Biochemist: The target is a DUF7768 domain-containing protein from Clostridia, possibly just one domain of it.
Target sequence: MYKNHEGFSDPTAGKAISNAMREYREKQKAIYRRRSEIKGRKKVYVISQFSGNIPENVRKAQAYGRYVIRKRCIPVTSHPLYPQMLDMAADGTETAEARELGTMFGLALLAVCDEAWCFTSGLPEDAISEGMKTELEEARRLGIPIKMIKGEDIWKERQ
Starting design, a 63-residue minibinder: GKSFFEVIAEAVELVRELGGPDDEDLTMEYMMMLQRAMSYFINGESDKAYDVAEKFVEKQRKS

Backbone model:
């Protein structure tokens, strides 16, 4: 705590301390407002293809997560975590154990989400993978609203 | 007995019945349980994974 007039040998130092405290308080107000706004956002489970080209599909899932953030929602996805947490086969494909764990973890996360957004490739050969079908079926069973989004459309809105 | 996966499935049903995702405290407690249980399970500590999940279920059923 700074001293008032009686404690300062230099009035300039007292003014600098007062300014620093004001700036600190303004920063704390801004942090509090931001945390309150984020706390009220909907949680959105991201459904997208994982199997196949796993590195590319992880990059896509990250982009879908950023899209969810741009829509002022909180993205929930397991795709970026699984390659870091689970053993993969020597050829880079997921093992049966990793698939089962990833499916269970994803469904358990879905259970506390407000909505599920399913991102497709948007290509004519676009197909809902078996993993995505499992997640869509669970969302329907739980009564969680589903939104279908063509993956390519997330880039159009950035412009 | 129940497998770890069956206990997690039970936790999922219970959390939905009790008001998740609308109950922020329940959601936080559930997600903390899930992360701890998965960490134990991945590290080969299956008994601890099971115990964490079952304790969550028991606690919520008594609430």
């Amino acid at each position: 705590m700074y001293k008032n007039h009686e404690g300062f040998s230099d009035p300039t130092a007292g003014k600098a301390i007062s300014n620093a405290m004001r700036e600190y308080r303004e920063k704390q107000k801004a942090i509090y407002r931001r945390r309150s706004e984020i706390k009220g956002r909907k949680k959105v489970y991201v459904i997208s293809q994982f199997s196949g080209n796993i590195p590319e599909n992880v990059r896509k899932a990250q982009a879908y997560g950023r899209y969810v953030i741009r829509k002022r929602c909180i993205p929930v996805t397991s795709h970026p975590l699984y390659p870091q947490m689970l053993d993969m086969a020597a050829d880079g494909t997921e093992t049966a154990e990793a698939r089962e764990l990833g499916t269970m973890f994803g469904l358990a996360l879905l259970a506390v989400c407000d909505e599920a957004w399913c991102f497709t490739s948007g290509l004519p050969e676009d197909a809902i993978s078996e993993g995505m079908k499992t997640e869509l079926e669970e969302a329907r069973r739980l009564g969680i609203p589903i939104k279908m989004i063509k993956g390519e459309d997330i880039w159009k809105e950035r412009q | 007995g129940k497998s770890f996966f069956e206990v997690i499935a039970e936790a999922v049903e219970l959390v939905r019945e009790l008001g998740g995702p609308d109950d922020e405290d329940l959601t936080m407690e559930y997600m903390m349980m899930l992360q701890r249980a998965m960490s134990y399970f991945i590290n080969g500590e299956s008994d601890k994974a099971y115990d964490v999940a079952e304790k969550f279920v028991e606690k919520q059923r008594k609430s």
What is the site like?

Structural biologist: It is mostly helical. The target's L101, M104, F105, A108, L109, A111 and V112 form a nonpolar stretch, bordered by charged residues such as K39, D114, E138 and R141. Every structure and outcome here comes from a prediction model, and real binding may differ.

Biochemist: Take V12I with P21R. The binder's V12, in helix 1, rests on the target's A108 and A111, and its loop residue P21 on V112 and C113. Is this variant predicted to bind worse than the starting design?

Structural biologist: Yes, far worse, and the model cannot place it reliably. Isoleucine adds bulk, while arginine trades a rigid ring for a flexible, charged chain. This pair alone cannot separate those effects.

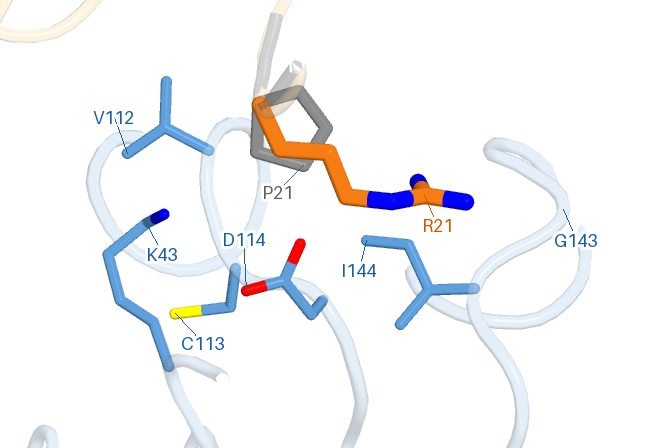
P21R near the target's V112, C113 and D114, with the old side chain gray, the new one orange and target residues blue. Here and below, any dashes link polar atoms that lie close in one sampled model; the text follows the consensus of the predictions, so the two can differ.

Biochemist: The binder's I8, in helix 1, touches the target's M104. I claim I8Y improves predicted binding. Agree or disagree?

Structural biologist: Disagree; it fares far worse, with no dependable binding mode. A large ring with a polar tip probably fits poorly against that methionine.

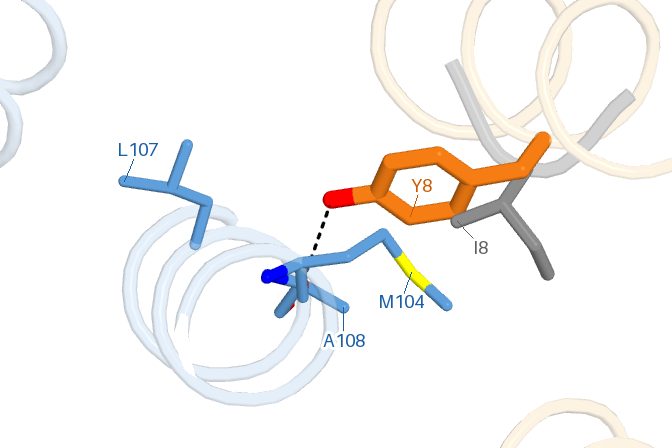
I8Y beside the target's M104, L107 and A108.

Biochemist: The binder's F4, in helix 1, meets the target's M104, and E24, in helix 2, meets K39. Weaker or stronger with F4W and E24D?

Structural biologist: Weaker, by prediction. W4 lies against the target's F105 instead, and D24 still reaches K39. The binder's M38 gains the target's M85, but its E13 loses a salt bridge to R141. The larger ring may shift the binder, though either mutation could contribute.

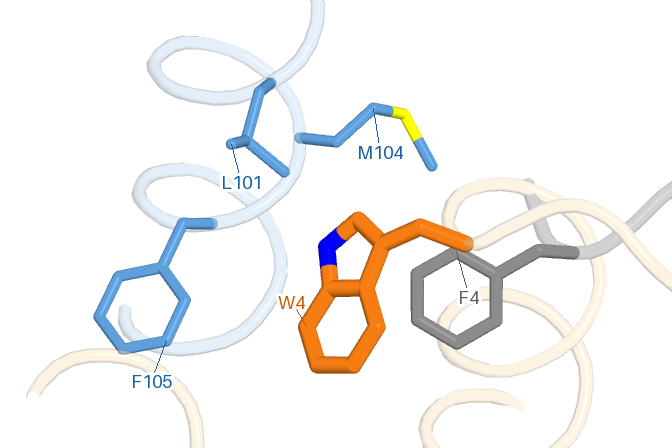
F4W with the target's L101, M104 and F105.

Biochemist: The binder's E13, in helix 1, pairs with the target's R141 but sits near the like-charged E138. Its L34, in helix 2, nestles against F105, A108 and L109. Is E13D with L34H predicted to be worse?

Structural biologist: Yes, far worse, with no trustworthy placement. Aspartate keeps the charge, so I suspect the polar histidine in nonpolar surroundings.

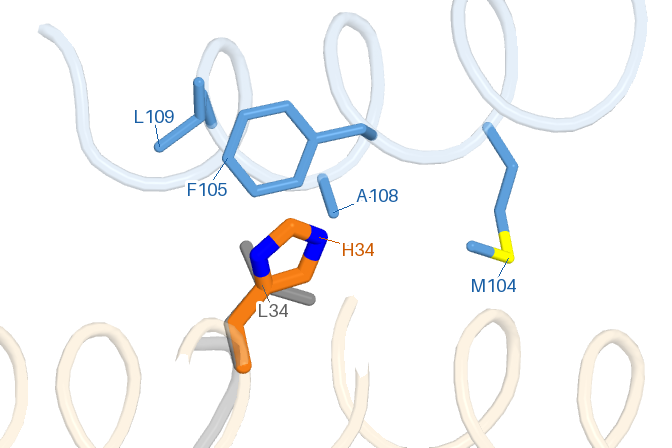
L34H among the target's F105, A108 and L109.

Biochemist: Now E13D comes with T27S, where the binder's helix 2 threonine touches the target's V112. Would you agree that predicted binding improves?

Structural biologist: Agreed, it binds better in the model and becomes the best design so far. D13 keeps the R141 salt bridge without the close approach to E138, and S27 still touches V112. The binder's V12 gains the target's L142, V15 gains A111, and R16 hydrogen-bonds to the C113 backbone. Less repulsion may help, though neither mutation is isolated. It also points to L34H as the previous variant's problem.

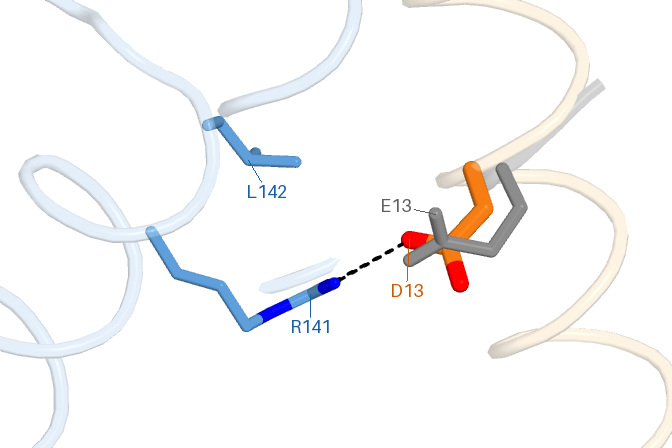
E13D beside the target's R141 and L142.

Biochemist: With both carried forward, consider Q35F. The binder's Q35, in helix 2, has no consistent target contact. Weaker or stronger?

Structural biologist: Stronger, the model predicts, so F35 stays. It lies against the target's F105, although the binder's V15 loses A111. An aromatic ring probably extends the nonpolar interface where glutamine offered little.

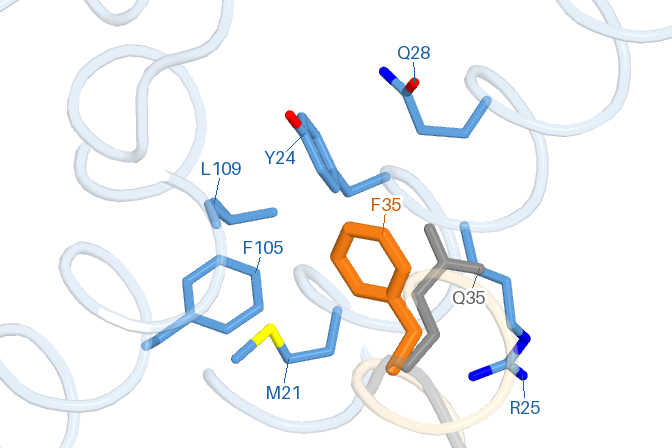
Q35F near the target's F105 and L109.

Biochemist: The binder's R16, in helix 1, hydrogen-bonds to the target's backbone at A111, C113 and L142, and leans on A111, L142 and I144. Its F41, in helix 2, touches L101. Is R16M with F41E expected to be worse than the best design so far?

Structural biologist: Yes, far worse, and its position is uncertain. Methionine cannot donate those hydrogen bonds, and glutamate puts a charge beside leucine. Either could be costly.

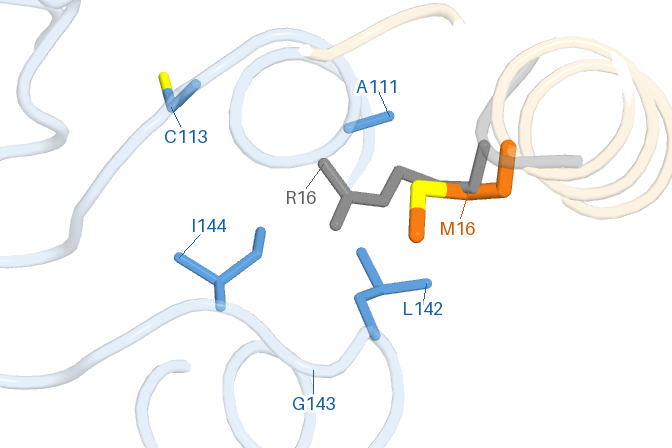
R16M with the target's A111, C113, L142 and I144.

Biochemist: V12I returns, with G20A. The binder's V12 touches the target's A108, A111 and L142, and its loop residue G20 grazes A111. Suppose I say predicted binding improves?

Structural biologist: I agree, and this becomes the best design so far. I12 keeps those contacts and adds the target's L107, while A20 brushes A111 and V112. The binder's Y30 loses A111. Isoleucine may fill the space better, and alanine may steady the loop. This casts suspicion on P21R earlier, although the background differed.

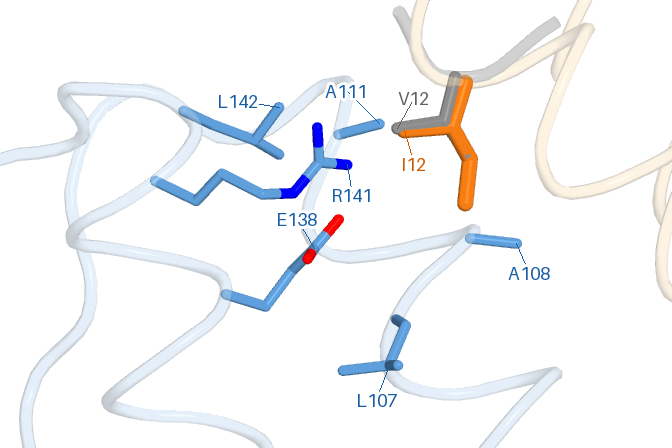
V12I among the target's L107, A108, A111 and L142.

Biochemist: Keeping those, take R16F alone. The binder's arginine now bonds to the target's A111 and L142 backbone and lies along I144. Weaker or stronger?

Structural biologist: Much weaker in the prediction, with no settled arrangement. Phenylalanine offers nonpolar surface but no hydrogen-bond donor, which suggests that arginine's slender reach and polar tip matter.

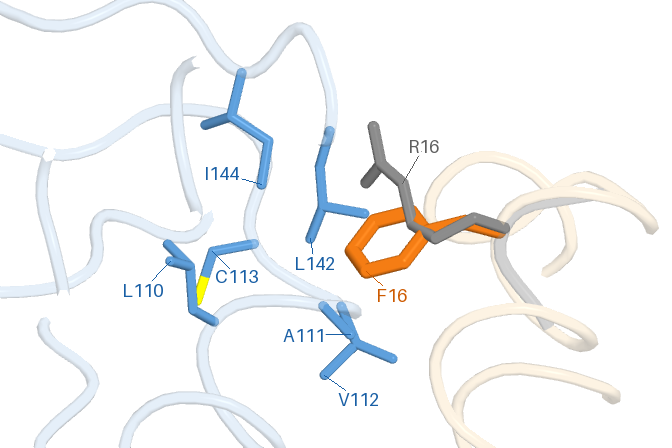
R16F beside the target's A111, L142 and I144.

Biochemist: R16I changes that same arginine, and comes with P21D. The binder's P21 touches the target's V112, C113 and D114. Is the pair predicted to be worse?

Structural biologist: Yes, far worse, with no reliable complex. Isoleucine also forfeits the hydrogen bonds, and aspartate may repel the target's D114.

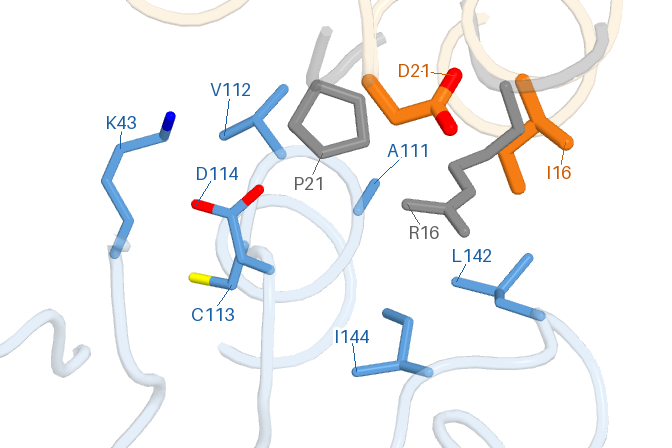
P21D and R16I near the target's A111, V112, D114 and L142.

Biochemist: Consider R16H with Y30F. Like R16, the binder's Y30 bonds to the target's backbone, at A108, and from helix 2 it also touches A108 and V112. My claim is better predicted binding.

Structural biologist: I disagree; it comes out worse. H16 keeps the nonpolar contacts and the A111 bond but loses the L142 bond. F30 keeps its packing but has no hydroxyl to bond with. The binder's I12 also loses the target's L107, and P21 loses D114. Either missing hydrogen bond could explain the decline.

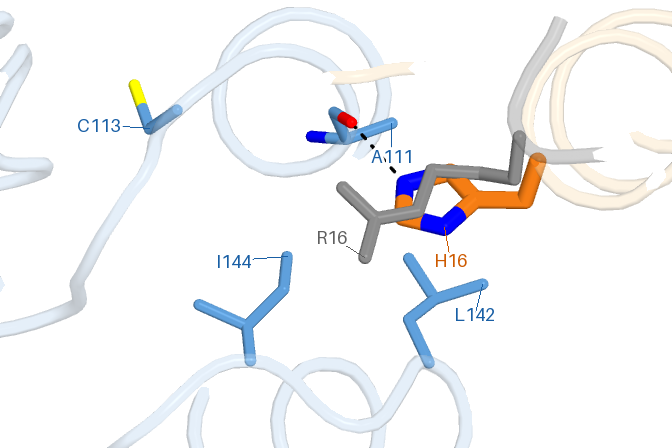
R16H with the target's A111, L142 and I144.

Biochemist: The binder's F5, in helix 1, covers the target's E100, L101 and M104, while L34 sits against F105, A108 and L109. Weaker or stronger with F5V and L34Y?

Structural biologist: Far weaker, as modelled, and it cannot be placed with confidence. Valine may leave a gap, while tyrosine may crowd a space suited to leucine.

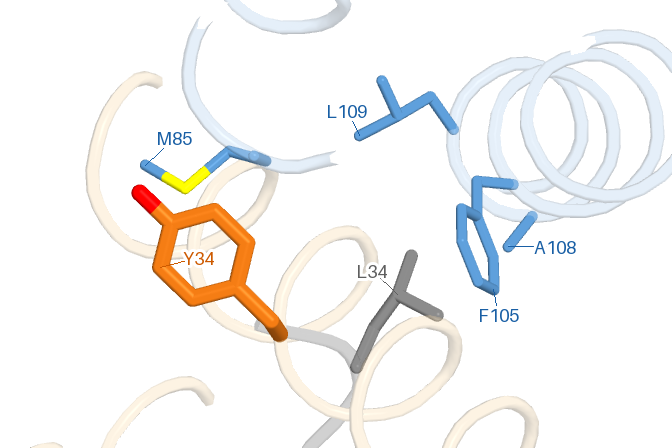
L34Y near the target's F105, A108 and L109.

Biochemist: L34I changes the same leucine, alongside E24Y. The binder's E24 now only skims the target's K39. Is this expected to be worse?

Structural biologist: Yes, far worse, without a credible placement. Isoleucine matches leucine's size but branches nearer the backbone, so shape may matter at position 34. Y24 could also be responsible.

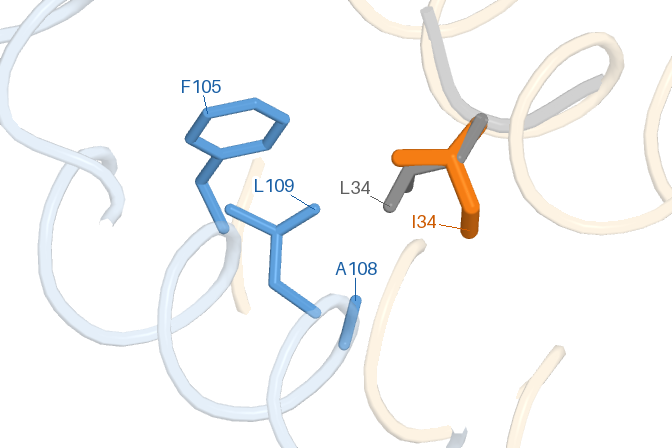
L34I beside the target's F105, A108 and L109.

Biochemist: R16H now joins P21D, altering the binder's bonds to the target's A111 and L142 and its loop contact with V112, C113 and D114. I propose that predicted binding improves. Agreed?

Structural biologist: No, it is far worse, with no dependable binding mode. R16H did less harm alongside Y30F, so P21D probably adds a penalty, perhaps through charge repulsion or lost loop rigidity.

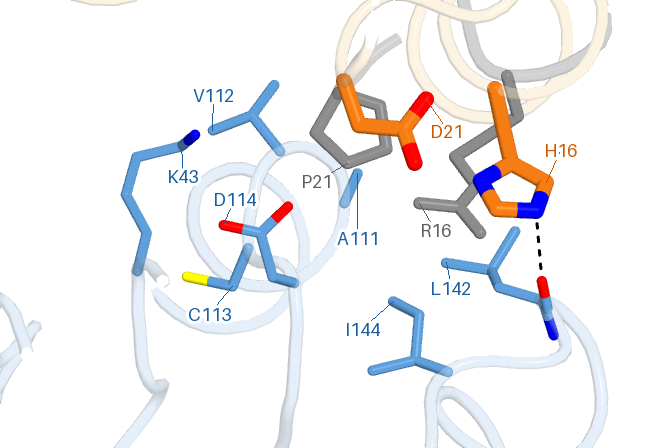
R16H and P21D near the target's A111, V112, D114 and L142.

Biochemist: What about F4M with E24N? The binder's F4 rests on the target's M104, and E24 grazes K39. Weaker or stronger?

Structural biologist: The prediction is far weaker. N24 hydrogen-bonds to the target's K43 and the K39 backbone, but M4 has no lasting contact. The binder's I12 loses the target's L107 and L142, and D13 loses its salt bridge. The new bonds apparently cannot offset a loosened helix 1.

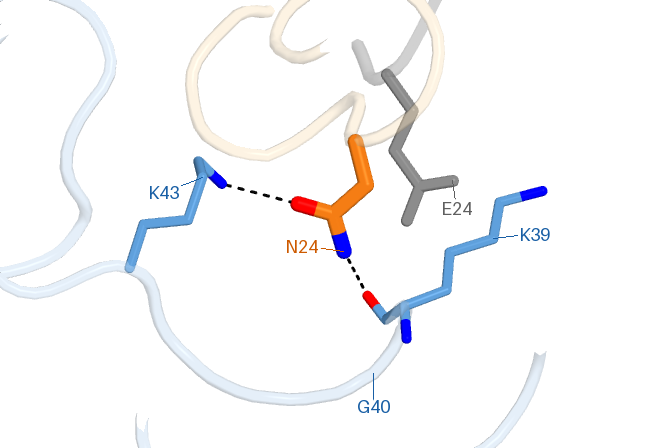
E24N with the target's K39, G40 and K43.

Biochemist: The binder's I12 sits among the target's L107, A108, A111 and L142. Is I12D predicted to be worse?

Structural biologist: Yes, far worse, and the model finds no convincing fit. Burying a charge in that nonpolar pocket is probably too costly.

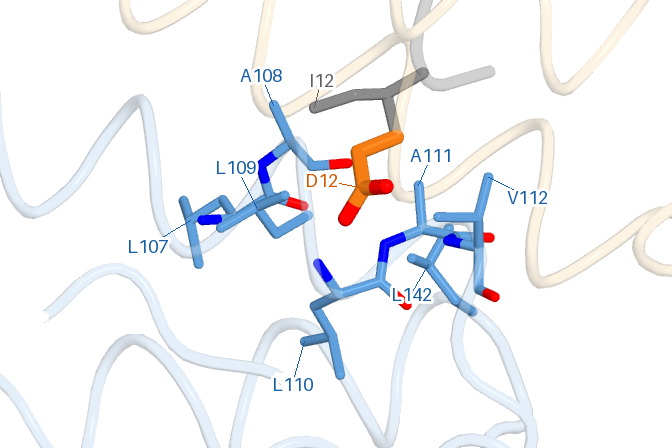
I12D among the target's L107, A108, A111 and L142.

Biochemist: I12T changes that same pocket residue, together with I42M. The binder's I42, in helix 2, just brushes the target's L101. Better predicted binding: agree or disagree?

Structural biologist: Disagree; it is worse. T12 only grazes the target's A108 and A111, while M42 reaches Q84 and M85. The binder gains hydrogen bonds to the target's K43 and G40 and a contact with L81, but loses the R141 salt bridge, R16's contact with I144 and S27's with V112. Smaller, more polar threonine probably fills the pocket poorly, though M42 may also shift the binder.

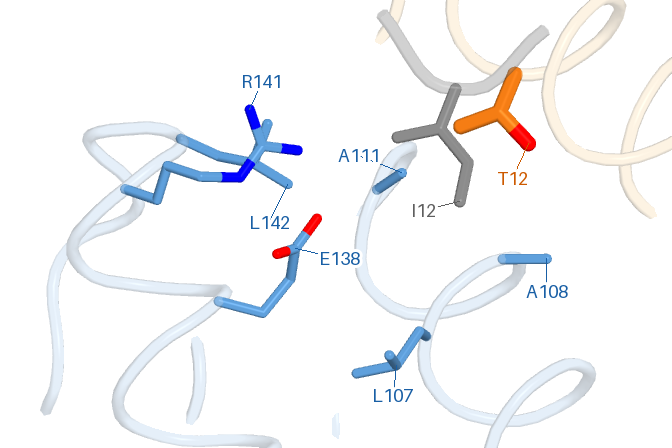
I12T with the target's L107, A108, A111 and L142.

Biochemist: Which design is best overall?

Structural biologist: The one carrying V12I, E13D, G20A, T27S and Q35F. It is predicted to bind far better than the start, with a confidently modelled interface.
Final sequence: GKSFFEVIAEAIDLVRELGAPDDEDLSMEYMMMLFRAMSYFINGESDKAYDVAEKFVEKQRKS

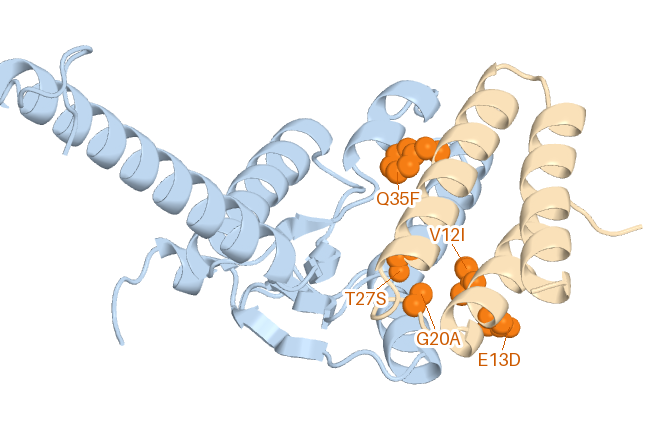
The final complex, with the target pale blue, the binder pale orange and side chains that differ from the start as orange spheres.

Biochemist: What does this target want from a binder?

Structural biologist: The predictions favor well-fitted nonpolar side chains along the target's stretch from L101 to V112. On the binder, that means isoleucine at 8 and 12, leucine at 34 and phenylalanine at 35, supported by F4, F5, M31, M38 and F41. They also favor arginine at 16 and tyrosine at 30 for bonds to the target's backbone, a short acid at 13 facing R141, and proline at 21.

They disfavor a bulky ring at binder position 8, charge at 12 or 21, replacing R16 or L34, and gaining peripheral contacts at the expense of central ones. The evidence is firmest for positions 8, 12, 16 and 35, where single mutations isolate the effect.